Q: The target is the RAMA domain of the DNA methyltransferase CcrM from Brucella abortus biovar 1.

Target sequence: LGKAELTVMTGKRAEPRVAFTSVMEAGLLRPGTVLCDERRRFAAIVRADGTLTANGEAGSIHRIGARVQGFDACNGWTFWHFEENGVLKPIDALRKIIREQMA

Starting minibinder: MSEEEKELEEIYALFDQIEDPTFDALMDIMARNGPGAVSIEDVPEEYREPFRRLRDFLKRRRERR

Computed backbone of the complex, before any changes:
């Protein structure tokens, strides 16, 4: 393999993607866990397949977050919160743990 | 999953690569207040493409109402 050929094969690397299923596979959230928003107005249940369920509908953290609010879009990483020692934290904190382990 | 839902999930995947609290706040503003609520000029240049895609998606969705 030549130097130019190797460069083409490796390409540009994007920042590592952390899917919600990666959080679950790391054991940071378990199926059956209840997530809520910062003000505890909405709730959803974590499913084993990495989706959330609320009001009889299942989907991604983003889709379900948008659905419960009646919005067209939602950033589920900042919208959904988990409780740790009585404190609500956005699930984005769990994604940051995974990224630190990957670094 | 519908074609529209697939497009939105692709847009979300682009946002999942970005770890910036300011970017999350801008996304929330656009999602809540509509496609014109955030000027693309206010978005850091490196992240403008995902925001443009979200804006265009939301415009199309509103036109269907």
């Amino acid at each position: 393999l030549g130097k130019a050929e190797l460069t083409v094969m490796t390409g540009k690397r994007a920042e590592p993607r952390v899917a919600f299923t990666s959080v679950m596979e790391a054991g940071l959230l378990r199926p059956g866990t209840v997530l809520c928003d910062e003000r505890r107005r909405f709730a959803a249940i974590v499913r084993a397949d990495g989706t959330l369920t609320a009001n009889g509908e299942a989907g991604s953290i983003h889709r379900i977050g948008a659905r419960v609010q009646g919005f067209d879009a939602c950033n589920g990483w900042t919208f959904w919160h988990f409780e740790e020692n009585g404190v609500l934290k956005p699930i984005d904190a769990l994604r940051k743990i995974i990224r630190e382990q990957m670094a | 999953m519908s074609e529209e839902e697939k497009e939105l999930e692709e847009i979300y995947a682009l946002f999942d690569q970005i770890e910036d609290p300011t970017f999350d706040a801008l996304m929330d503003i656009m999602a809540r207040n509509g496609p014109g609520a955030v000027s693309i000029e206010d978005v850091p240049e490196e992240y403008r493409e995902p925001f443009r895609r979200l804006r265009d998606f939301l415009k199309r969705r509103r036109e269907r109402r």

All structures and binding effects discussed here are computed, not measured.

What does the first trial, A31I+Y47F, do?

A: It is predicted to strengthen binding, and both swaps carry forward. The starting binder has no reliable placement, but now I31 on helix 2 rests against target A73 and C74. F47 on helix 3 makes no consistent contact. The larger hydrophobic side chain at 31 plausibly provides a foothold, though neither swap is tested alone.

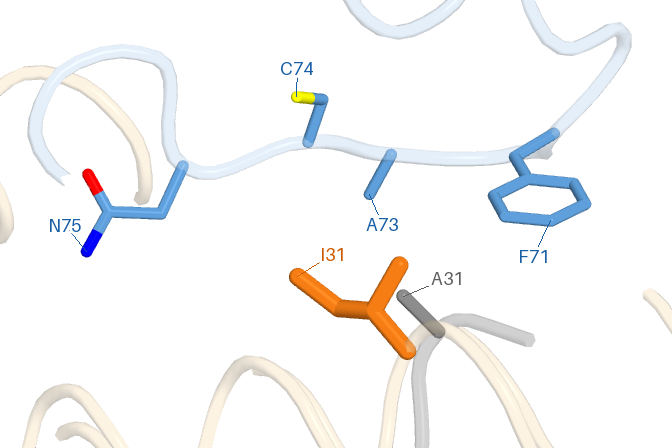
A31I near target F71, A73, C74 and N75, with the old side chain gray, the new one orange and target residues blue. Dashes in these pictures mark polar contacts in a single prediction; the discussion ignores those that don't recur across predictions.

Q: What about Y12W+D16W, on helix 1?

A: The binder is far less likely to bind, by the model, so both are dropped. Y12 lies against target H62 and hydrogen-bonds to the C74 backbone, while D16 forms a salt bridge with target R17 and hydrogen-bonds to H62 and W77. With the tryptophans, the placement becomes unreliable, perhaps because bulky rings cannot reproduce this polar network.

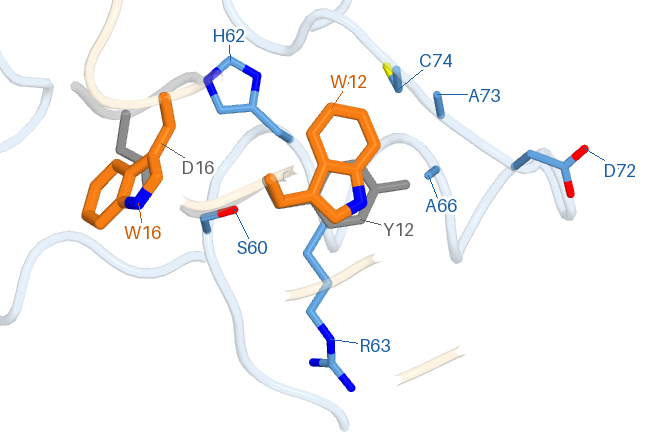
Y12W+D16W near target H62, R63 and C74, with the old binder overlaid on the new pose.

Q: How does D24Q+F47Y fare?

A: Predicted binding is about unchanged, and neither swap is kept. On helix 2, D24 forms a salt bridge with target R95 but sits near the negative D92. Neutral Q24 gives up the bridge and hydrogen-bonds to target D92, retaining contacts with N75 and T78. Losing an attraction and a repulsion together may even out. Binder residue 47 stays off the interface.

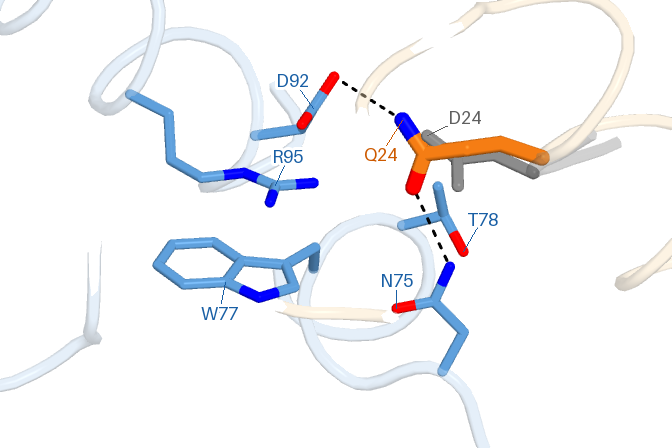
D24Q among target N75, T78, D92 and R95.

Q: And Y12T+D16Y?

A: This pair is predicted to weaken binding and is discarded. T12 still touches target H62 but loses the bond to the C74 backbone. Y16 lies against target H62, C74 and N75, without the aspartate's salt bridge or side-chain hydrogen bonds. The binder shifts, and its new contacts with target S60 and R63 apparently fail to compensate.

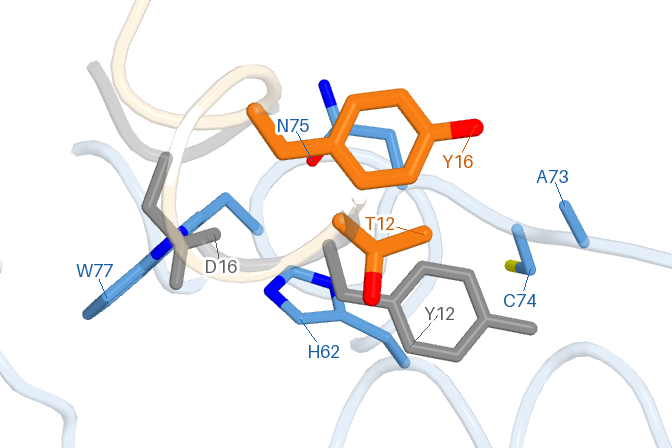
Y12T+D16Y near target H62, C74, N75 and W77, with the old binder overlaid on the new pose.

Q: What happens with Q17Y+E46Q+F47Q?

A: By the model, binding is about as likely as before, so the best design so far stands. On helix 1, Q17 leans on target R17, whereas Y17 hydrogen-bonds to target E15 in a shifted pose, seemingly an even trade. Binder positions 46 and 47 have no lasting target contact before or after.

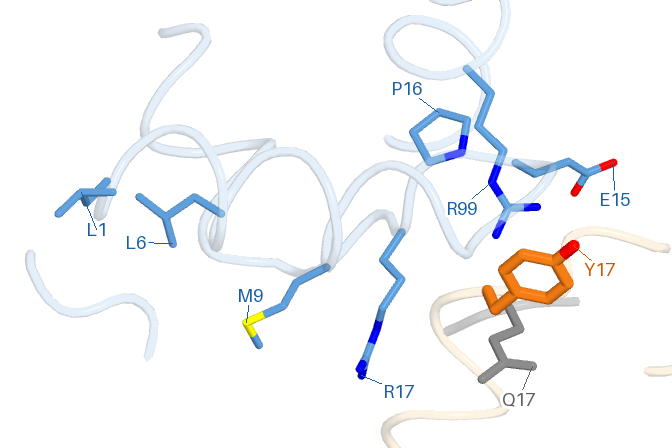
Q17Y near target E15, R17 and R99.

Q: What comes of E19S+D24Q+E46Q?

A: These swaps are predicted to strengthen binding greatly, and all are kept. In the loop after helix 1, E19 forms a salt bridge with target R99 but lies near the like-charged D92. Small, neutral S19 instead hydrogen-bonds to target E15 and R99. Q24 hydrogen-bonds to target N75, D92 and R95, while Q46 has no regular partner.

Removing both binder acids near target D92 may relieve repulsion while preserving polar contacts. D24Q and E46Q each appear in earlier neutral trials, which points to E19S or the combination, without isolating either.

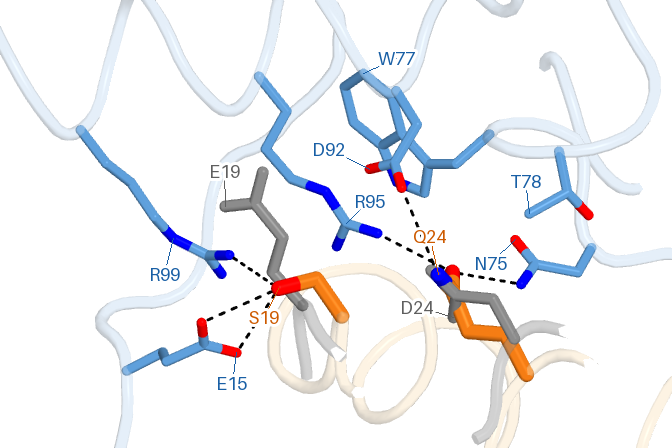
E19S+D24Q among target E15, N75, D92, R95 and R99.

Q: How about L8I+D28N+R52L?

A: Together they are predicted to weaken binding, and the set is rejected. Binder residue 8 on helix 1 only grazes the target, residue 28 on helix 2 hydrogen-bonds to target T78 either way, and residue 52 on helix 3 stays out of contact. Elsewhere, binder Y12 loses its hold on target A73 and the C74 backbone. That may explain the decline, but this trial cannot assign it to one swap.

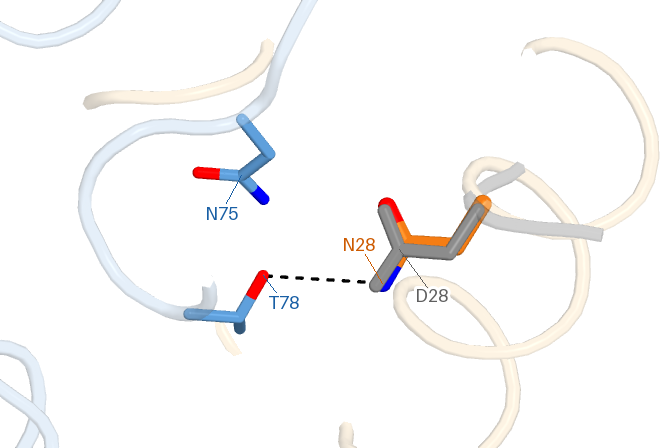
D28N beside target N75 and T78.

Q: What does A13L+R32F+R65E do?

A: The design is probably less likely to bind, by the model, and is set aside. L13 on helix 1 meets target R17 more fully than alanine does. On helix 2, F32 removes a positive charge near target R41 and rests on F71. However, reversing the charge at the binder's C-terminal residue 65 breaks a salt bridge with target D72, which may outweigh those gains.

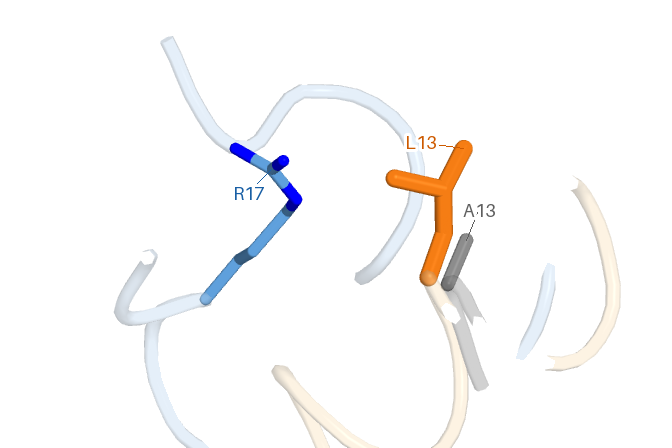
A13L beside target R17.

Q: And E9Y+F15Y+S19K?

A: This combination is predicted to weaken binding sharply, so none of it stays. Beforehand, binder E9 pairs with target R63, binder F15 nestles against target H62, C74 and N75, and binder S19 bonds to target E15 and R99. Afterwards, the model finds no dependable arrangement. A lost salt bridge, a crowded hydroxyl at 15 or a lysine near target R99 could each contribute.

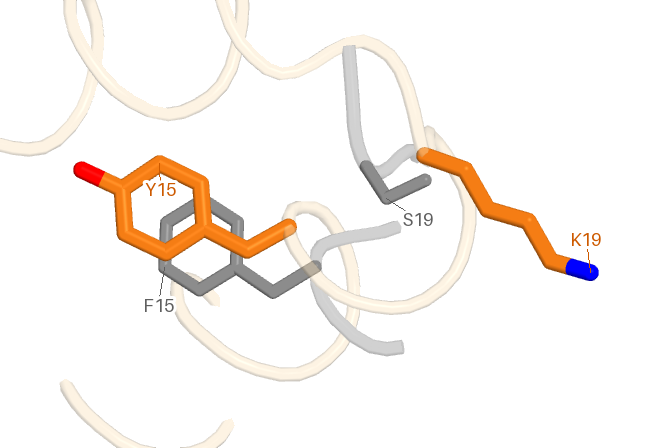
F15Y+S19K, with the old binder overlaid on the new pose.

Q: What is the effect of E3P+M30A?

A: Predicted binding holds roughly level, and the swaps are not adopted. Neither binder position 3, early in helix 1, nor 30, in helix 2, engages the target before or after. Binder S19 loses its hydrogen bonds, perhaps offset by new packing elsewhere against target T7, M9 and E15.

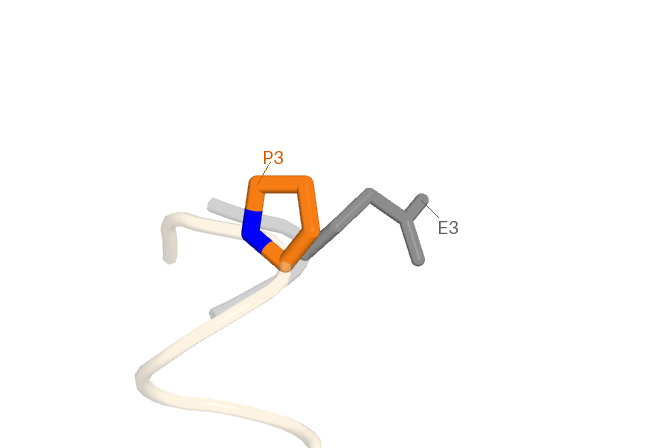
E3P, with no target residue near enough to draw.

Q: What does D28N do by itself?

A: It makes the binder far more likely to bind, by the model, and joins the best design so far. Aspartate and asparagine both hydrogen-bond to target T78, so that contact does not explain the gain. Elsewhere, binder I31 regains contact with target C74, and binder F57 settles against target D72. Removing the charge may let the helices seat better. The earlier decline with L8I+D28N+R52L therefore seems to involve one or both companion swaps.

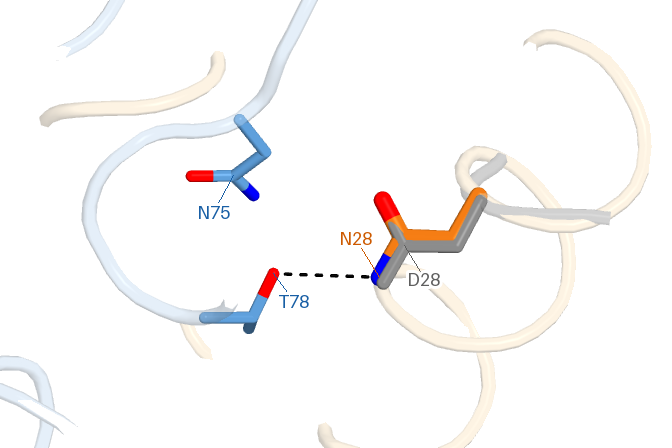
D28N with target N75 and T78.

Q: And D56N, on helix 3?

A: That swap is predicted to weaken binding and is left out. Neither side chain has a stable target contact. Binder D16 loses its salt bridge with target R17, which may matter, but the contacts do not show how the swap would cause that.

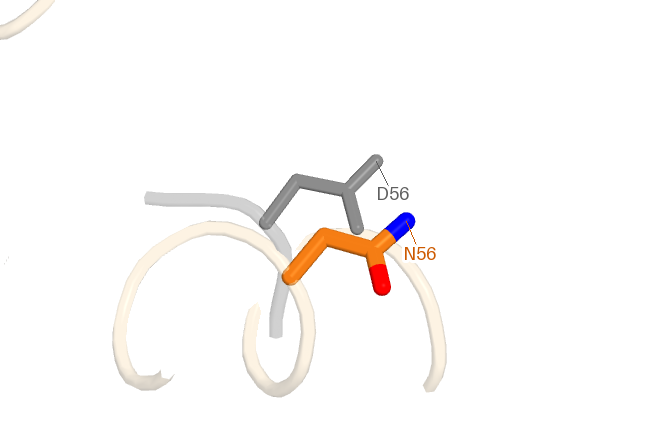
D56N, with no target residue close enough to show.

Q: How does M30I turn out?

A: Binding becomes less likely, by the model, so methionine stays. Neither residue holds a target contact, yet binder D16 parts from target R17, and binder F57 from target D72. Since alanine is tolerated here alongside E3P, isoleucine's branching near the backbone may disturb helix 2, though that is conjecture.

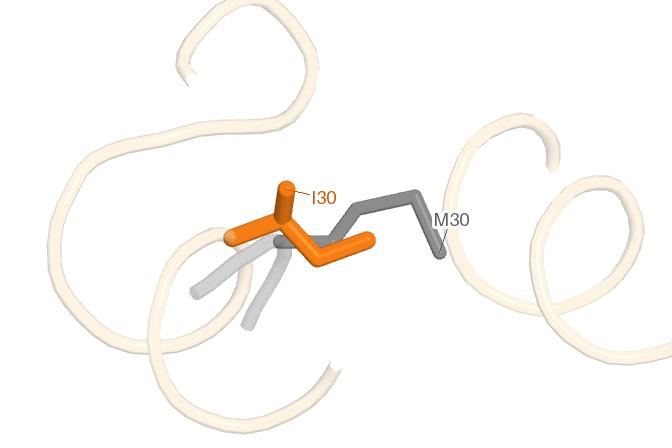
M30I, with no target residue in view.

Q: What about Y12N+Q17E+F47Y?

A: The trio is predicted to weaken binding by a wide margin and is dropped. N12 still touches target H62 but lacks tyrosine's contacts with A73 and the C74 backbone. E17 keeps glutamine's contacts, Y47 remains off the interface, and binder S19 loses its bonds to target E15. Losing Y12 is a plausible cause, although it is never replaced alone.

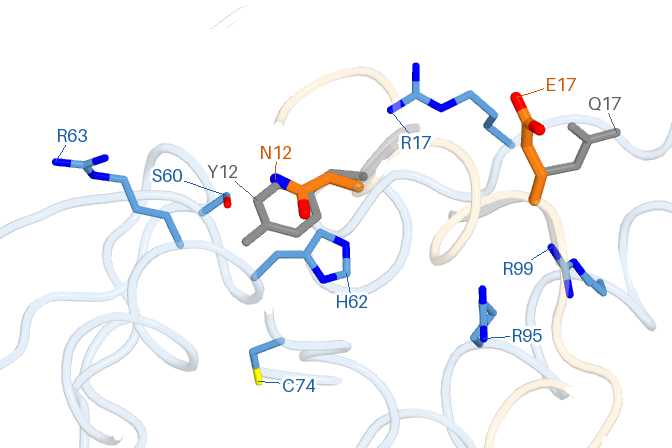
Y12N+Q17E near target R17, H62, C74 and R99.

Q: What happens with E3P+D56N?

A: Predicted binding stays about the same, so the best design so far is retained. Neither position contacts the target consistently. Binder I31 loses target C74, while new packing appears against target V8 and M9. These contacts do not clearly explain why D56N is tolerated here but not alone.

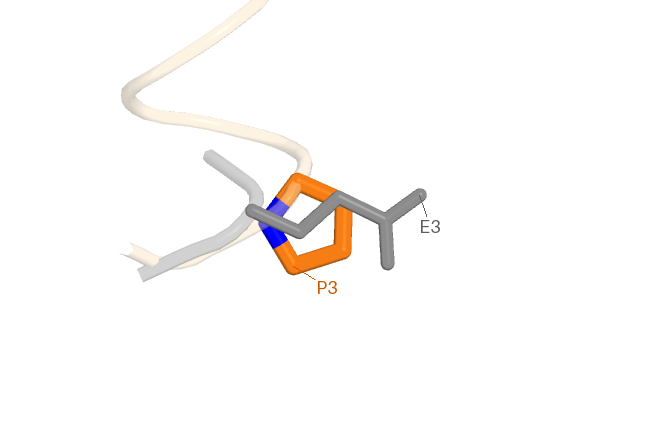
E3P, with no target residue within drawing range.

Q: Which design is best overall?

A: The one carrying E19S+D24Q+D28N+A31I+E46Q+Y47F. By the model, it is far more likely to bind than the start, and its interface is confidently predicted.

Its sequence is: MSEEEKELEEIYALFDQISDPTFQALMNIMIRNGPGAVSIEDVPEQFREPFRRLRDFLKRRRERR

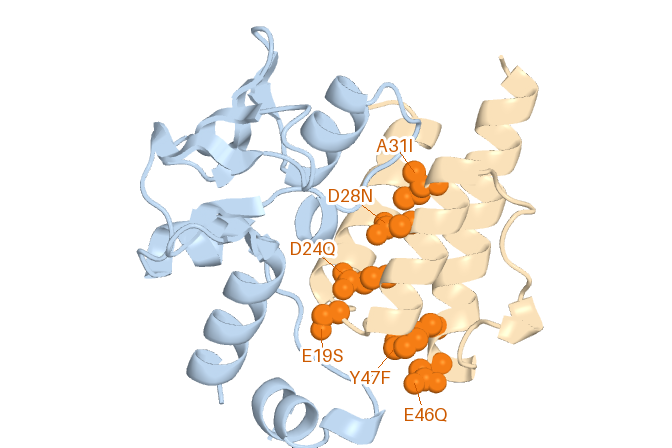
The final complex, with the target pale blue, the binder pale orange and side chains that differ from the start as orange spheres.

Q: What does this target want from a binder?

A: On helix 1, the predictions favor aromatic Y12 and F15 against target H62 and C74, with the tyrosine also bonding to the target backbone. They favor a short acid at binder position 16 for target R17, H62 and W77, and the best design keeps another acid at 9 for target R63.

Further along, they favor neutral hydrogen-bonding side chains over acids: binder S19 for target E15 and R99, binder Q24 for target N75, D92 and R95, and binder N28 for target T78. Only N28 has its predicted benefit isolated by a single swap. Hydrophobic binder I31 covers target F71, A73 and C74, while binder F57 and the positive R61 and R65 gather around target D72.

The predictions argue against replacing binder Y12 or D16, clustering acids near target D92 and, less surely, reversing the charge at binder position 65. They also favor caution away from the interface, where M30I and D56N are each predicted to weaken binding on their own.